# Shaping a nanobody interface on a TFIIB family protein

The target was a member of the transcription initiation factor IIB family, possibly a single domain of it. The binding site spanned helices and loops, combining basic side chains with hydrophobic surface.

Target sequence: MYSARDQVENEEWLAELDRASSRLDVSRQVVSRAGDLFLTHLPDEERSKRAVLAASLYVATLTESERRSQGDVAEAMEVSRLTIQQRWKEILDSTGLEPPSW

Starting nanobody sequence: QVQLQESGGGLVQPGGSLRLSCIASGRTFSIDRMGWFRQVPGKERTFVSGIEFDDGDTYYVNSVKGRFTISRDRAKNTVYLQMNSLKPEDTAVYYCAAYDILSQKYYWGQGTQVTVSS

Predicted starting complex, target first:
Amino acid sequence: MYSARDQVENEEWLAELDRASSRLDVSRQVVSRAGDLFLTHLPDEERSKRAVLAASLYVATLTESERRSQGDVAEAMEVSRLTIQQRWKEILDSTGLEPPSW
Amino acid sequence: QVQLQESGGGLVQPGGSLRLSCIASGRTFSIDRMGWFRQVPGKERTFVSGIEFDDGDTYYVNSVKGRFTISRDRAKNTVYLQMNSLKPEDTAVYYCAAYDILSQKYYWGQGTQVTVSS
């Protein structure tokens, strides 16, 4: 759960999300979901926010059926693929979806 | 919703090679990864190799590393397992598997027999 203050305090990250989503050519539904996931999983440290946002965007492409690879999302968000790999499963878990056991 | 069809099994001498193929059809949009498992009669099905369909990362059980190579053709929804330096202990029914992340379901093929014997 997140507040209106969370949205205001993270407006610049939500703007970065818009720019990255344009580079990926994903719908507004993906952007909206990614924003919700990001604001729900805000890290304690500001320096971690880009990583959480990138992983949230990746998960949103899965849940909204506009799948993009981790590599493509990483490129659009200017992070390493490892950054997404390390965080995406925790965010996916909050959606009720699980990765495969293998 | 997803059908898997294996091919390429058979009888081969120790040290020989086989190439397995598996084509996925149906609602394949959200297949996260595909792979191979194998089963010996009376034992549980065990993991052999897998590949992430979009990013291409590969996984192998230790006993096949360096001998087996998994690959995929995304346009054909097909995964391949090149099996080299085959040993009698590789004898099993090989099952293609796919995981669909949106439906949360595992899909399995019918299996193809691989027999390594003199």
């Amino acid at each position: 759960m997140y507040s209106a203050r969370d949205q205001v305090e993270n407006e610049e990250w939500l703007a970065e999300l818009d720019r990255a989503s344009s580079r990926l050519d994903v719908s507004r539904q993906v952007v909206s979901r990614a924003g919700d996931l990001f604001l729900t999983h805000l890290p304690d440290e500001e320096r971690s926010k880009r990583a959480v946002l990138a992983a949230s965007l990746y998960v949103a492409t899965l849940t909204e059926s506009e799948r993009r690879s981790q590599g493509d999302v990483a490129e659009a968000m200017e992070v390493s693929r490892l950054t997404i790999q390390q965080r995406w499963k925790e965010i996916l878990d909050s959606t009720g979806l699980e990765p495969p056991s293998w | 919703q997803v059908q898997l069809q294996e091919s390429g099994g058979g009888l081969v001498q120790p040290g020989g090679s086989l190439r397995l193929s598996c084509i996925a059809s149906g609602r394949t949009f959200s297949i996260d990864r595909m792979g191979w498992f194998r089963q010996v009669p009376g034992k549980e099905r065990t993991f052999v190799s897998g590949i992430e369909f979009d990013d291409g990362d590969t996984y192998y059980v230790n006993s096949v590393k360096g001998r087996f190579t998994i690959s995929r053709d995304r346009a054909k929804n097909t995964v391949y397992l090149q099996m080299n330096s085959l040993k009698p202990e590789d004898t099993a029914v090989y099952y293609c598997a796919a995981y669909d992340i949106l439906s949360q379901k595992y899909y399995w093929g019918q299996g193809t027999q691989v027999t390594v014997s003199s």

Structures and outcomes alike came from computational prediction, and none was measured. Each round modified the baseline, meaning the best design so far. Numbering runs sequentially along each chain rather than following an antibody scheme. Replaced residues always belong to the binder, and the residues they contact belong to the target.

## The loops and their partners

Round 1 combined I to R at position 31, Y to F at 99 and Q to F at 104. I31 grazed R67, Y99 lay against P99 and P100, and Q104 against L97 and E98; Y99 and Q104 also hydrogen-bonded to the E98 backbone. The resulting binder was predicted to bind less readily. Its placement was uncertain, although lost polar groups or repulsion from R67 may have contributed.

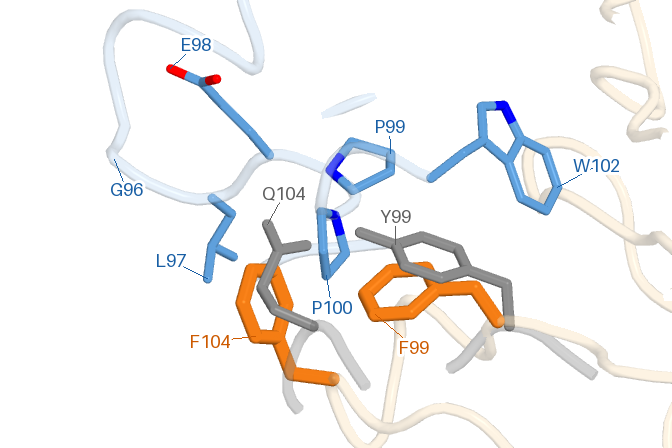
Y to F at 99 and Q to F at 104 near target L97 to P100, with old side chains gray, new ones orange and target residues blue. Only one of the repeated predictions is pictured each time, with dashes for its possible hydrogen bonds; the text follows the consensus of the predictions, so the two can differ.

Round 2 replaced R with K at position 33 and Q with M at 104. R33 had rested on P100 and W102, bonding to the latter's backbone, while Q104 met L97 and E98. Predicted binding moved downward from the baseline. No reliable complex emerged, and the two effects could not be separated.

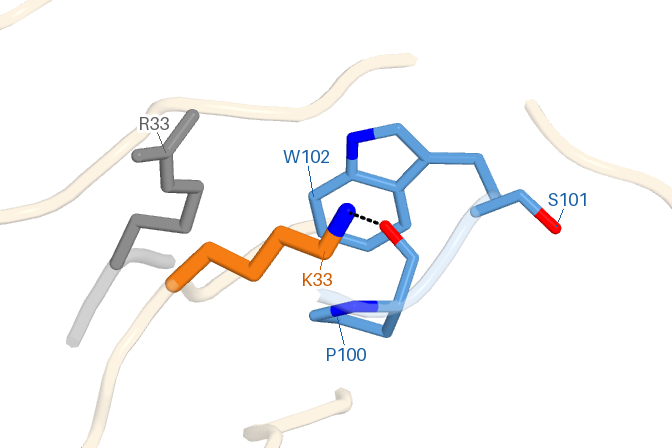
R to K at 33 beside target P100, S101 and W102.

Round 3 introduced G to Y at position 50, which skimmed W102, and I to R at 101, which contacted W88 and L92. The model suggested that this hindered recognition. The pose was unresolved, but crowding near W102 and a charge in a hydrophobic patch were both plausible causes.

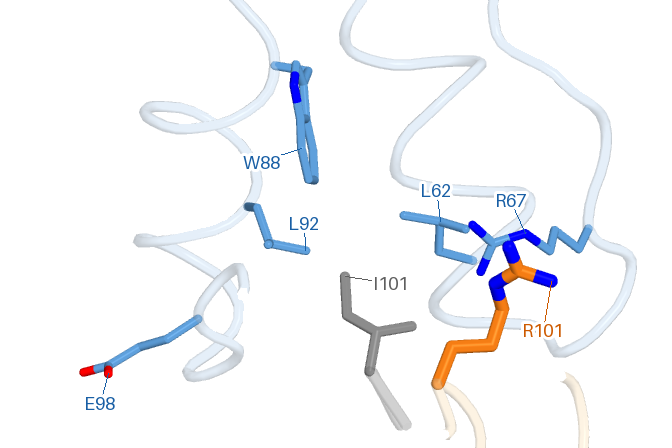
I to R at 101, laid onto the earlier pose, near target L62, W88 and L92.

Round 4 changed only S to I at position 30, in slight contact with R67. The binder was now expected to bind more readily, and became the baseline. I30 still only brushed R67, so its own contacts did not explain the gain. Elsewhere, binder F29 exchanged contact with target S65 for a backbone hydrogen bond to R67, binder D55 and I101 reached target S69 and P99 respectively, and binder D32 lost its salt bridge to R67. The loops may have settled differently.

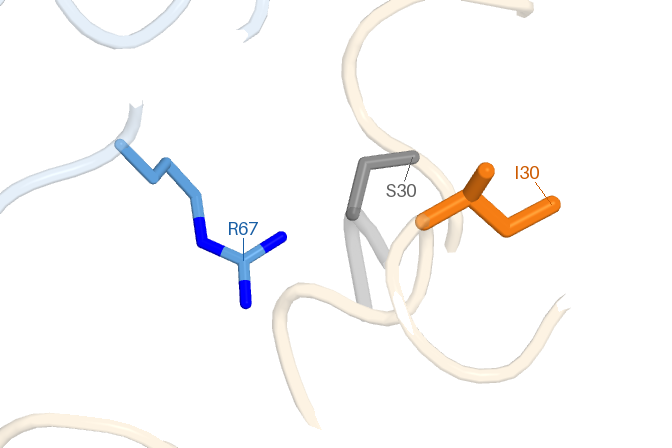
S to I at 30 beside target R67.

## The basic residues and the tail

Round 5 paired R to P at position 33, against P100 and W102, with D to E at 55. D55 had touched S69, Q70 and R81, bonded to the Q70 and G71 backbones, and formed a salt bridge with R81. Modelled binding declined. P33 kept the packing, but E55 retained only Q70, and binder E52 also lost its bridge to R81. The longer acid may have fitted poorly, though the proline could have contributed.

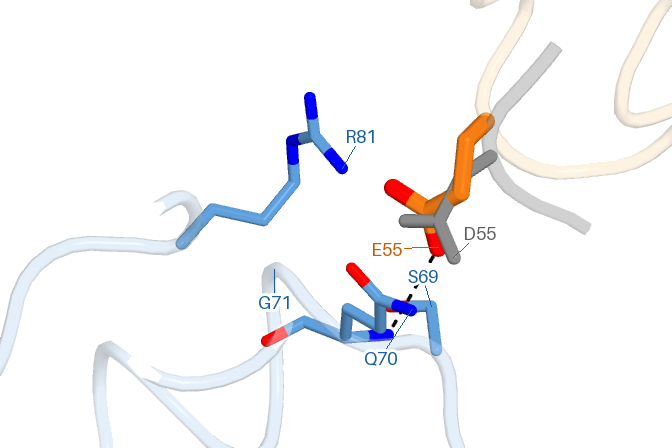
D to E at 55 among target S69, Q70, G71 and R81.

Round 6 made the replacements D to T at position 32, G to P at 35 and Y to L at 106. D32 grazed R67, G35 grazed W102, and Y106 both lay against W102 and hydrogen-bonded to it. Predicted recognition was severely impaired, with no dependable pose. Leucine could not supply that bond, and proline may have distorted the fold.

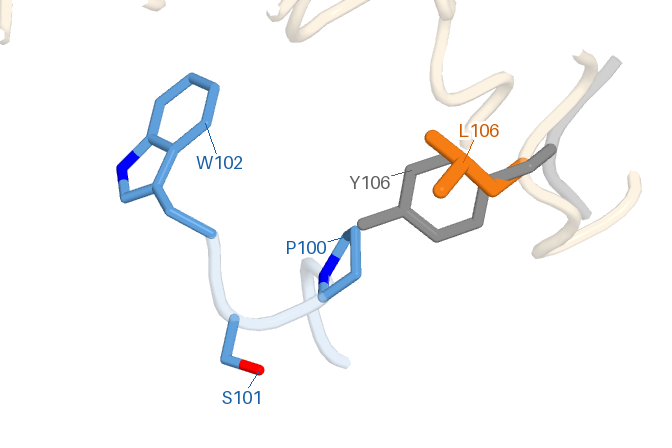
Y to L at 106 near target P100, S101 and W102.

Round 7 combined I to S at position 30, R to P at 33 and Q to M at 104, residues lying by R67, by P100 and W102, and by L97 and E98, respectively. The variant was predicted to bind far less readily and could not be docked with confidence. It undid round 4 and removed the glutamine's polar group, but no single cause was isolated.

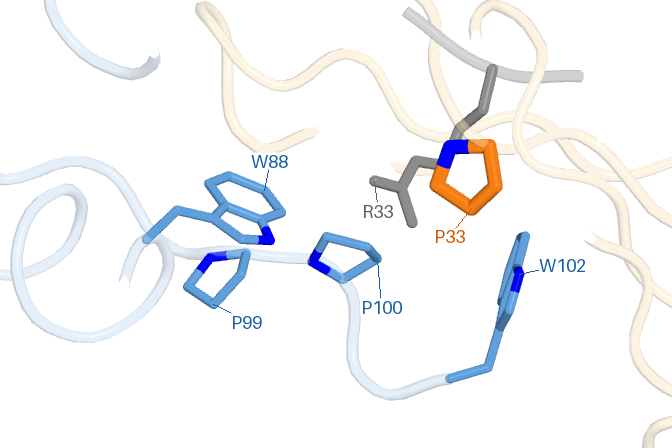
R to P at 33 near target W88, P99, P100 and W102.

Round 8 changed L to T at position 102, which sat against L62, T63 and S65, and Y to W at 106, a partner of target W102. Computed binding fell steeply. The arrangement was uncertain; threonine may have offered too little hydrophobic surface, or tryptophan too much bulk.

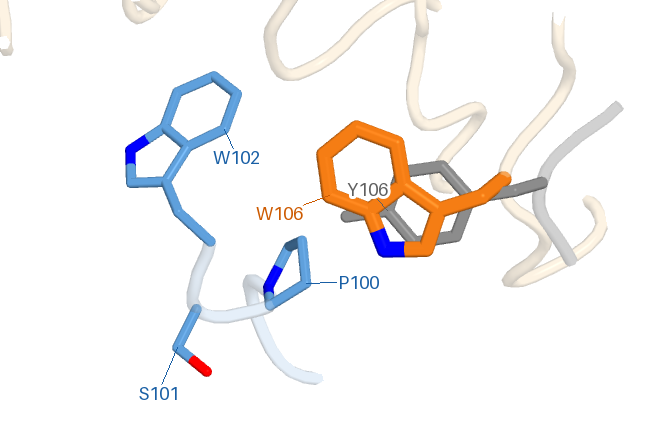
Y to W at 106 beside target P100, S101 and W102.

Round 9 introduced G to A at position 35, at the edge of W102, and D to H at 54, which touched S69 and formed a salt bridge with R67. The model indicated poorer recognition. A35 gained packing on W102, while H54 kept S69 but lost the bridge. Binder D32 paired with R67 instead, yet backbone bonds to R67 and the bond from binder Y106 to W102 disappeared, and binder R33 approached the like-charged target K89. These costs apparently outweighed the gains.

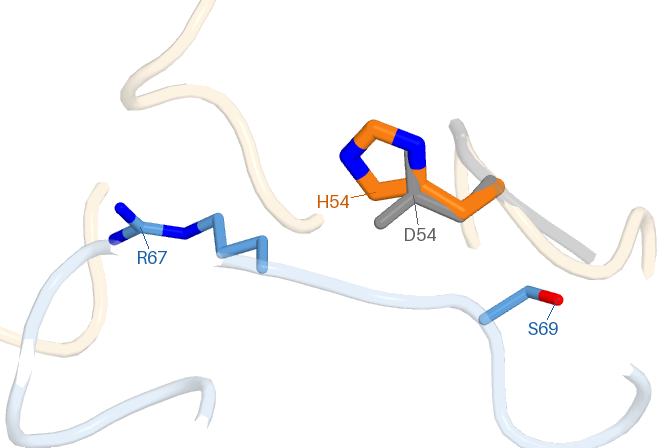
D to H at 54 beside target R67 and S69.

## Nonpolar contacts and the acidic CDR2

Round 10 tested L to Y alone at position 102, against L62, T63 and S65. The binder was expected to bind much less readily. No trustworthy pose remained, but together with round 8 this suggested a preference for a medium-sized aliphatic side chain.

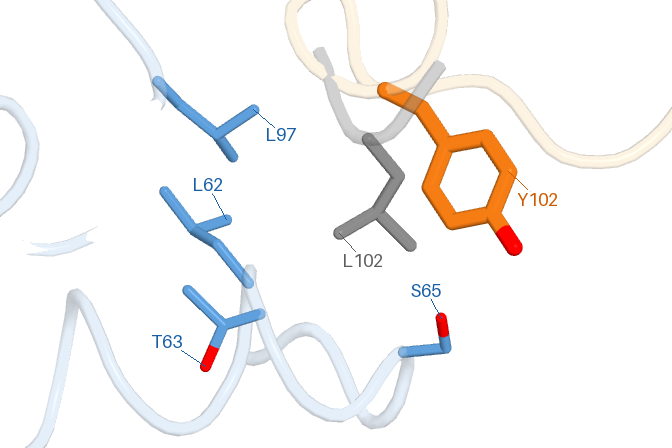
L to Y at 102 among target L62, T63, S65 and L97.

Round 11 replaced D with Y at position 32 and D with N at 54, which respectively skirted R67 and formed a salt bridge with it. Predicted binding dropped far below the baseline. The contacts were unresolved, though removing negative charge near this arginine was a likely cost.

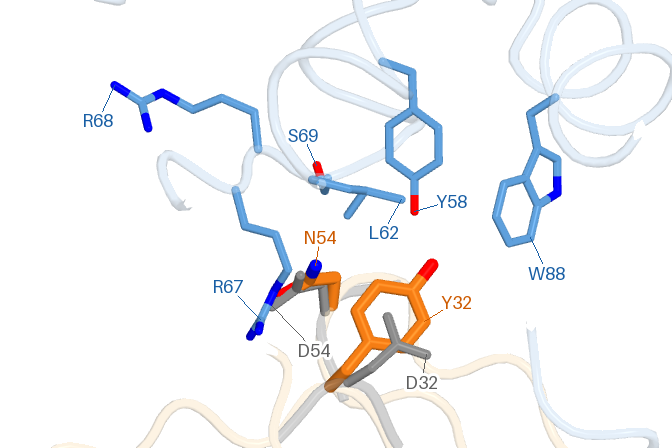
D to Y at 32 and D to N at 54, laid onto the earlier pose, near target R67 and S69.

Round 12 changed D to N at positions 54 and 57, the salt-bridge partners of R67 and R81. The model suggested that recognition suffered greatly, and gave no credible placement. Because asparagine nearly preserves the shape of aspartate, lost charge was the simplest explanation.

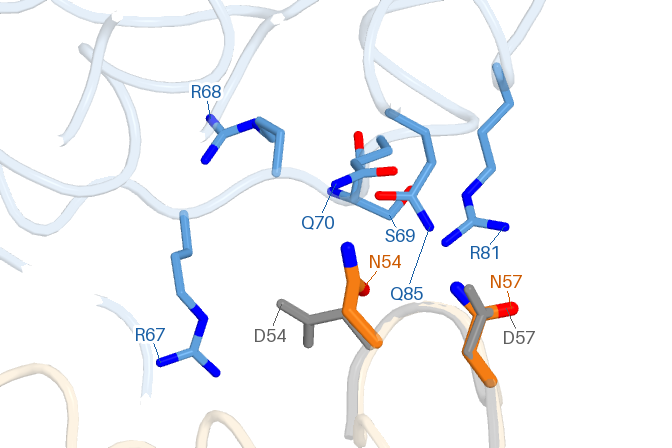
D to N at 54 and 57, laid onto the earlier pose, near target R67 and R81.

Round 13 made the single replacement Y to R at position 99, which bonded to the E98 backbone and lay on P99 and P100. Far weaker binding was predicted, without a settled pose. Aromatic rings pack well against proline, and a flexible, charged chain probably could not substitute.

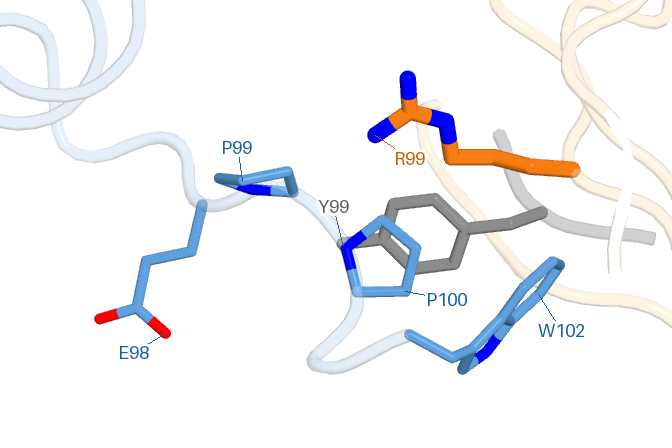
Y to R at 99, laid onto the earlier pose, near target E98, P99 and P100.

Round 14 changed G to M at position 50, marginally in contact with W102. Modelled binding moved sharply downward. Although the complex was poorly defined, this result and round 3 implied little room for a large side chain there.

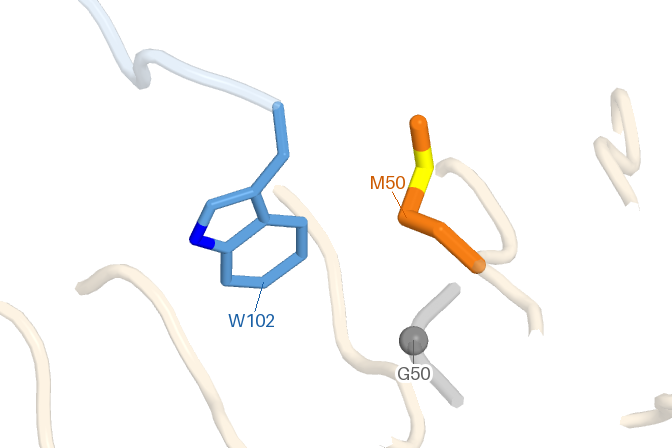
G to M at 50 beside target W102.

## The rim and the polar contacts

Round 15 combined F to T at position 29, whose backbone bonded to R67, with F to W at 53, which had no consistent target contact. Predicted recognition improved, and this design became the baseline. T29 kept the backbone bond and W53 just reached R67, changes too small to explain the gain or assign it to either replacement.

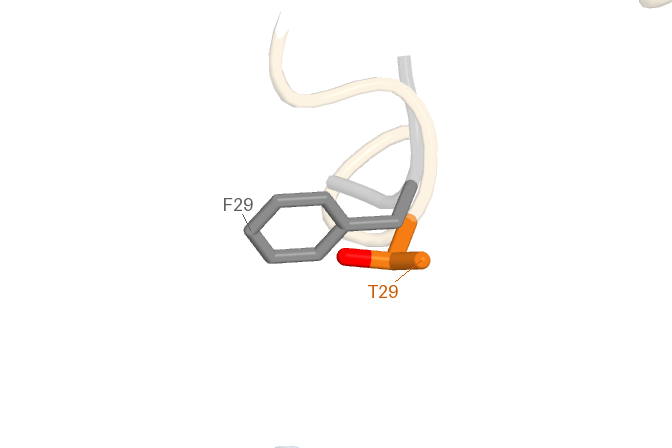
F to T at 29, with no target residue close enough to be drawn.

Round 16 introduced R to A at position 33, D to G at 55 and S to L at 103. R33 contacted P100 and W102, D55 engaged S69, Q70, G71 and R81, and S103 had no lasting partner. The binder was predicted to bind far more readily, and all three replacements were carried forward. A33 preserved the packing, G55 only brushed Q70, R81 and Q85, and L103 stayed clear of the target. Binder E52 left R81 for Q85, while binder D32 and the I30 backbone engaged R67 as the backbone bonds from positions 29 and 31 lapsed. Less bulk and less positive charge near target K89 may have allowed a better fit, but no replacement was tested alone.

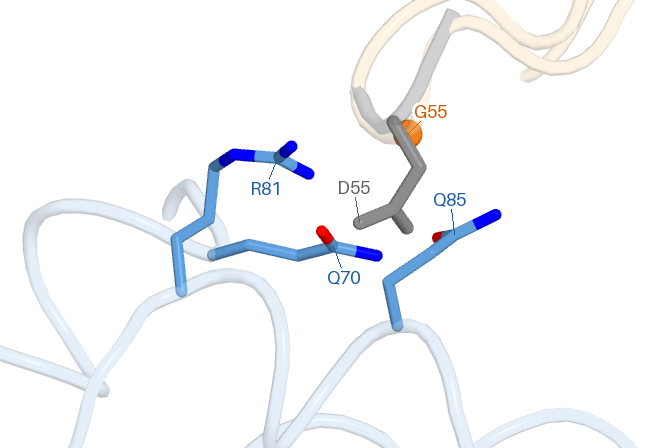
D to G at 55, with the old binder laid onto the new pose, near target Q70, R81 and Q85.

Round 17 changed D to S at position 57, now bonded to Q85 and paired with K89, and Q to F at 104, which touched L97 and bonded to the E98 backbone. Computed binding fell substantially. S57 merely grazed Q85, and F104 lay against L97 and E98 without the hydrogen bond. Contacts with target R67, L62 and T63 were also lost elsewhere, suggesting that one or both polar side chains had steadied the wider interface.

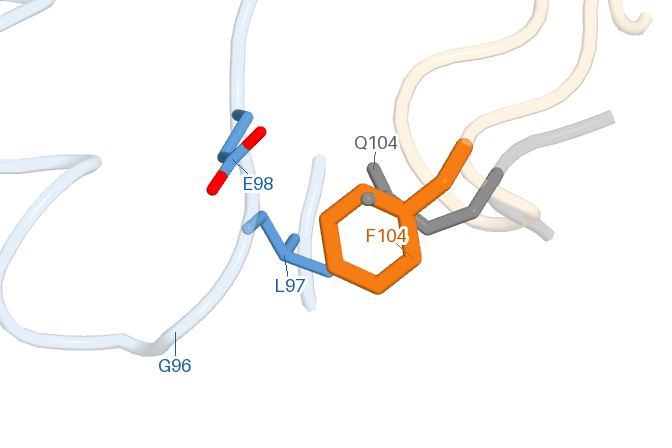
Q to F at 104 beside target G96, L97 and E98.

## What the predictions favored

The best design was that of round 16, carrying the replacements from rounds 4, 15 and 16. Its interface was modelled confidently, and its predicted binding far exceeded that of the starting nanobody.

Final sequence: QVQLQESGGGLVQPGGSLRLSCIASGRTTIIDAMGWFRQVPGKERTFVSGIEWDGGDTYYVNSVKGRFTISRDRAKNTVYLQMNSLKPEDTAVYYCAAYDILLQKYYWGQGTQVTVSS

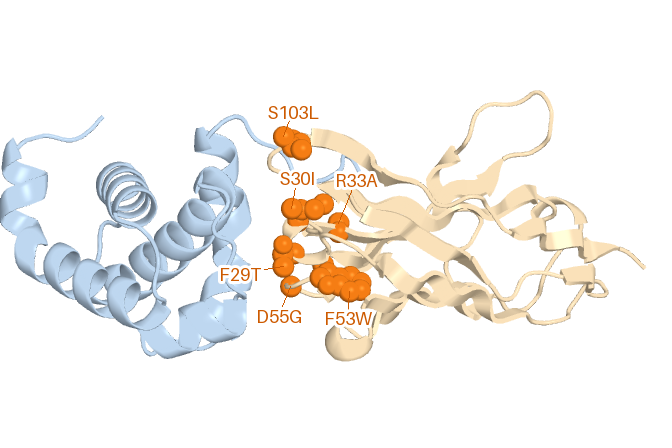
The final complex, with the target pale blue, the binder pale orange and side chains differing from the start as orange spheres.

The predictions favored acidic and hydrogen-bonding side chains opposite the target's basic, polar face. Binder D32 and D100 paired with target R67, binder E52 and D57 with target Q85 and K89, and binder D54 bonded to target Y58 and Q70.

Hydrophobic surface called for aliphatic residues: binder I101 against target L62, W88, L92, L97 and P99, and binder L102 against target T63 and S65. Along the target's tail, binder Y99 covered P99 and P100, the amide of binder Q104 reached the E98 backbone, and binder F47, Y59 and Y106 surrounded W102. The best design also had small residues at 33 and 55, though their separate contributions remained unknown.

The clearest replacements to avoid were a large side chain at binder position 50, tyrosine at 102 and arginine at 99. Variants that removed the acids at 32, 54 or 57, or replaced Q104 or Y106, were also consistently disfavored, although each carried more than one change.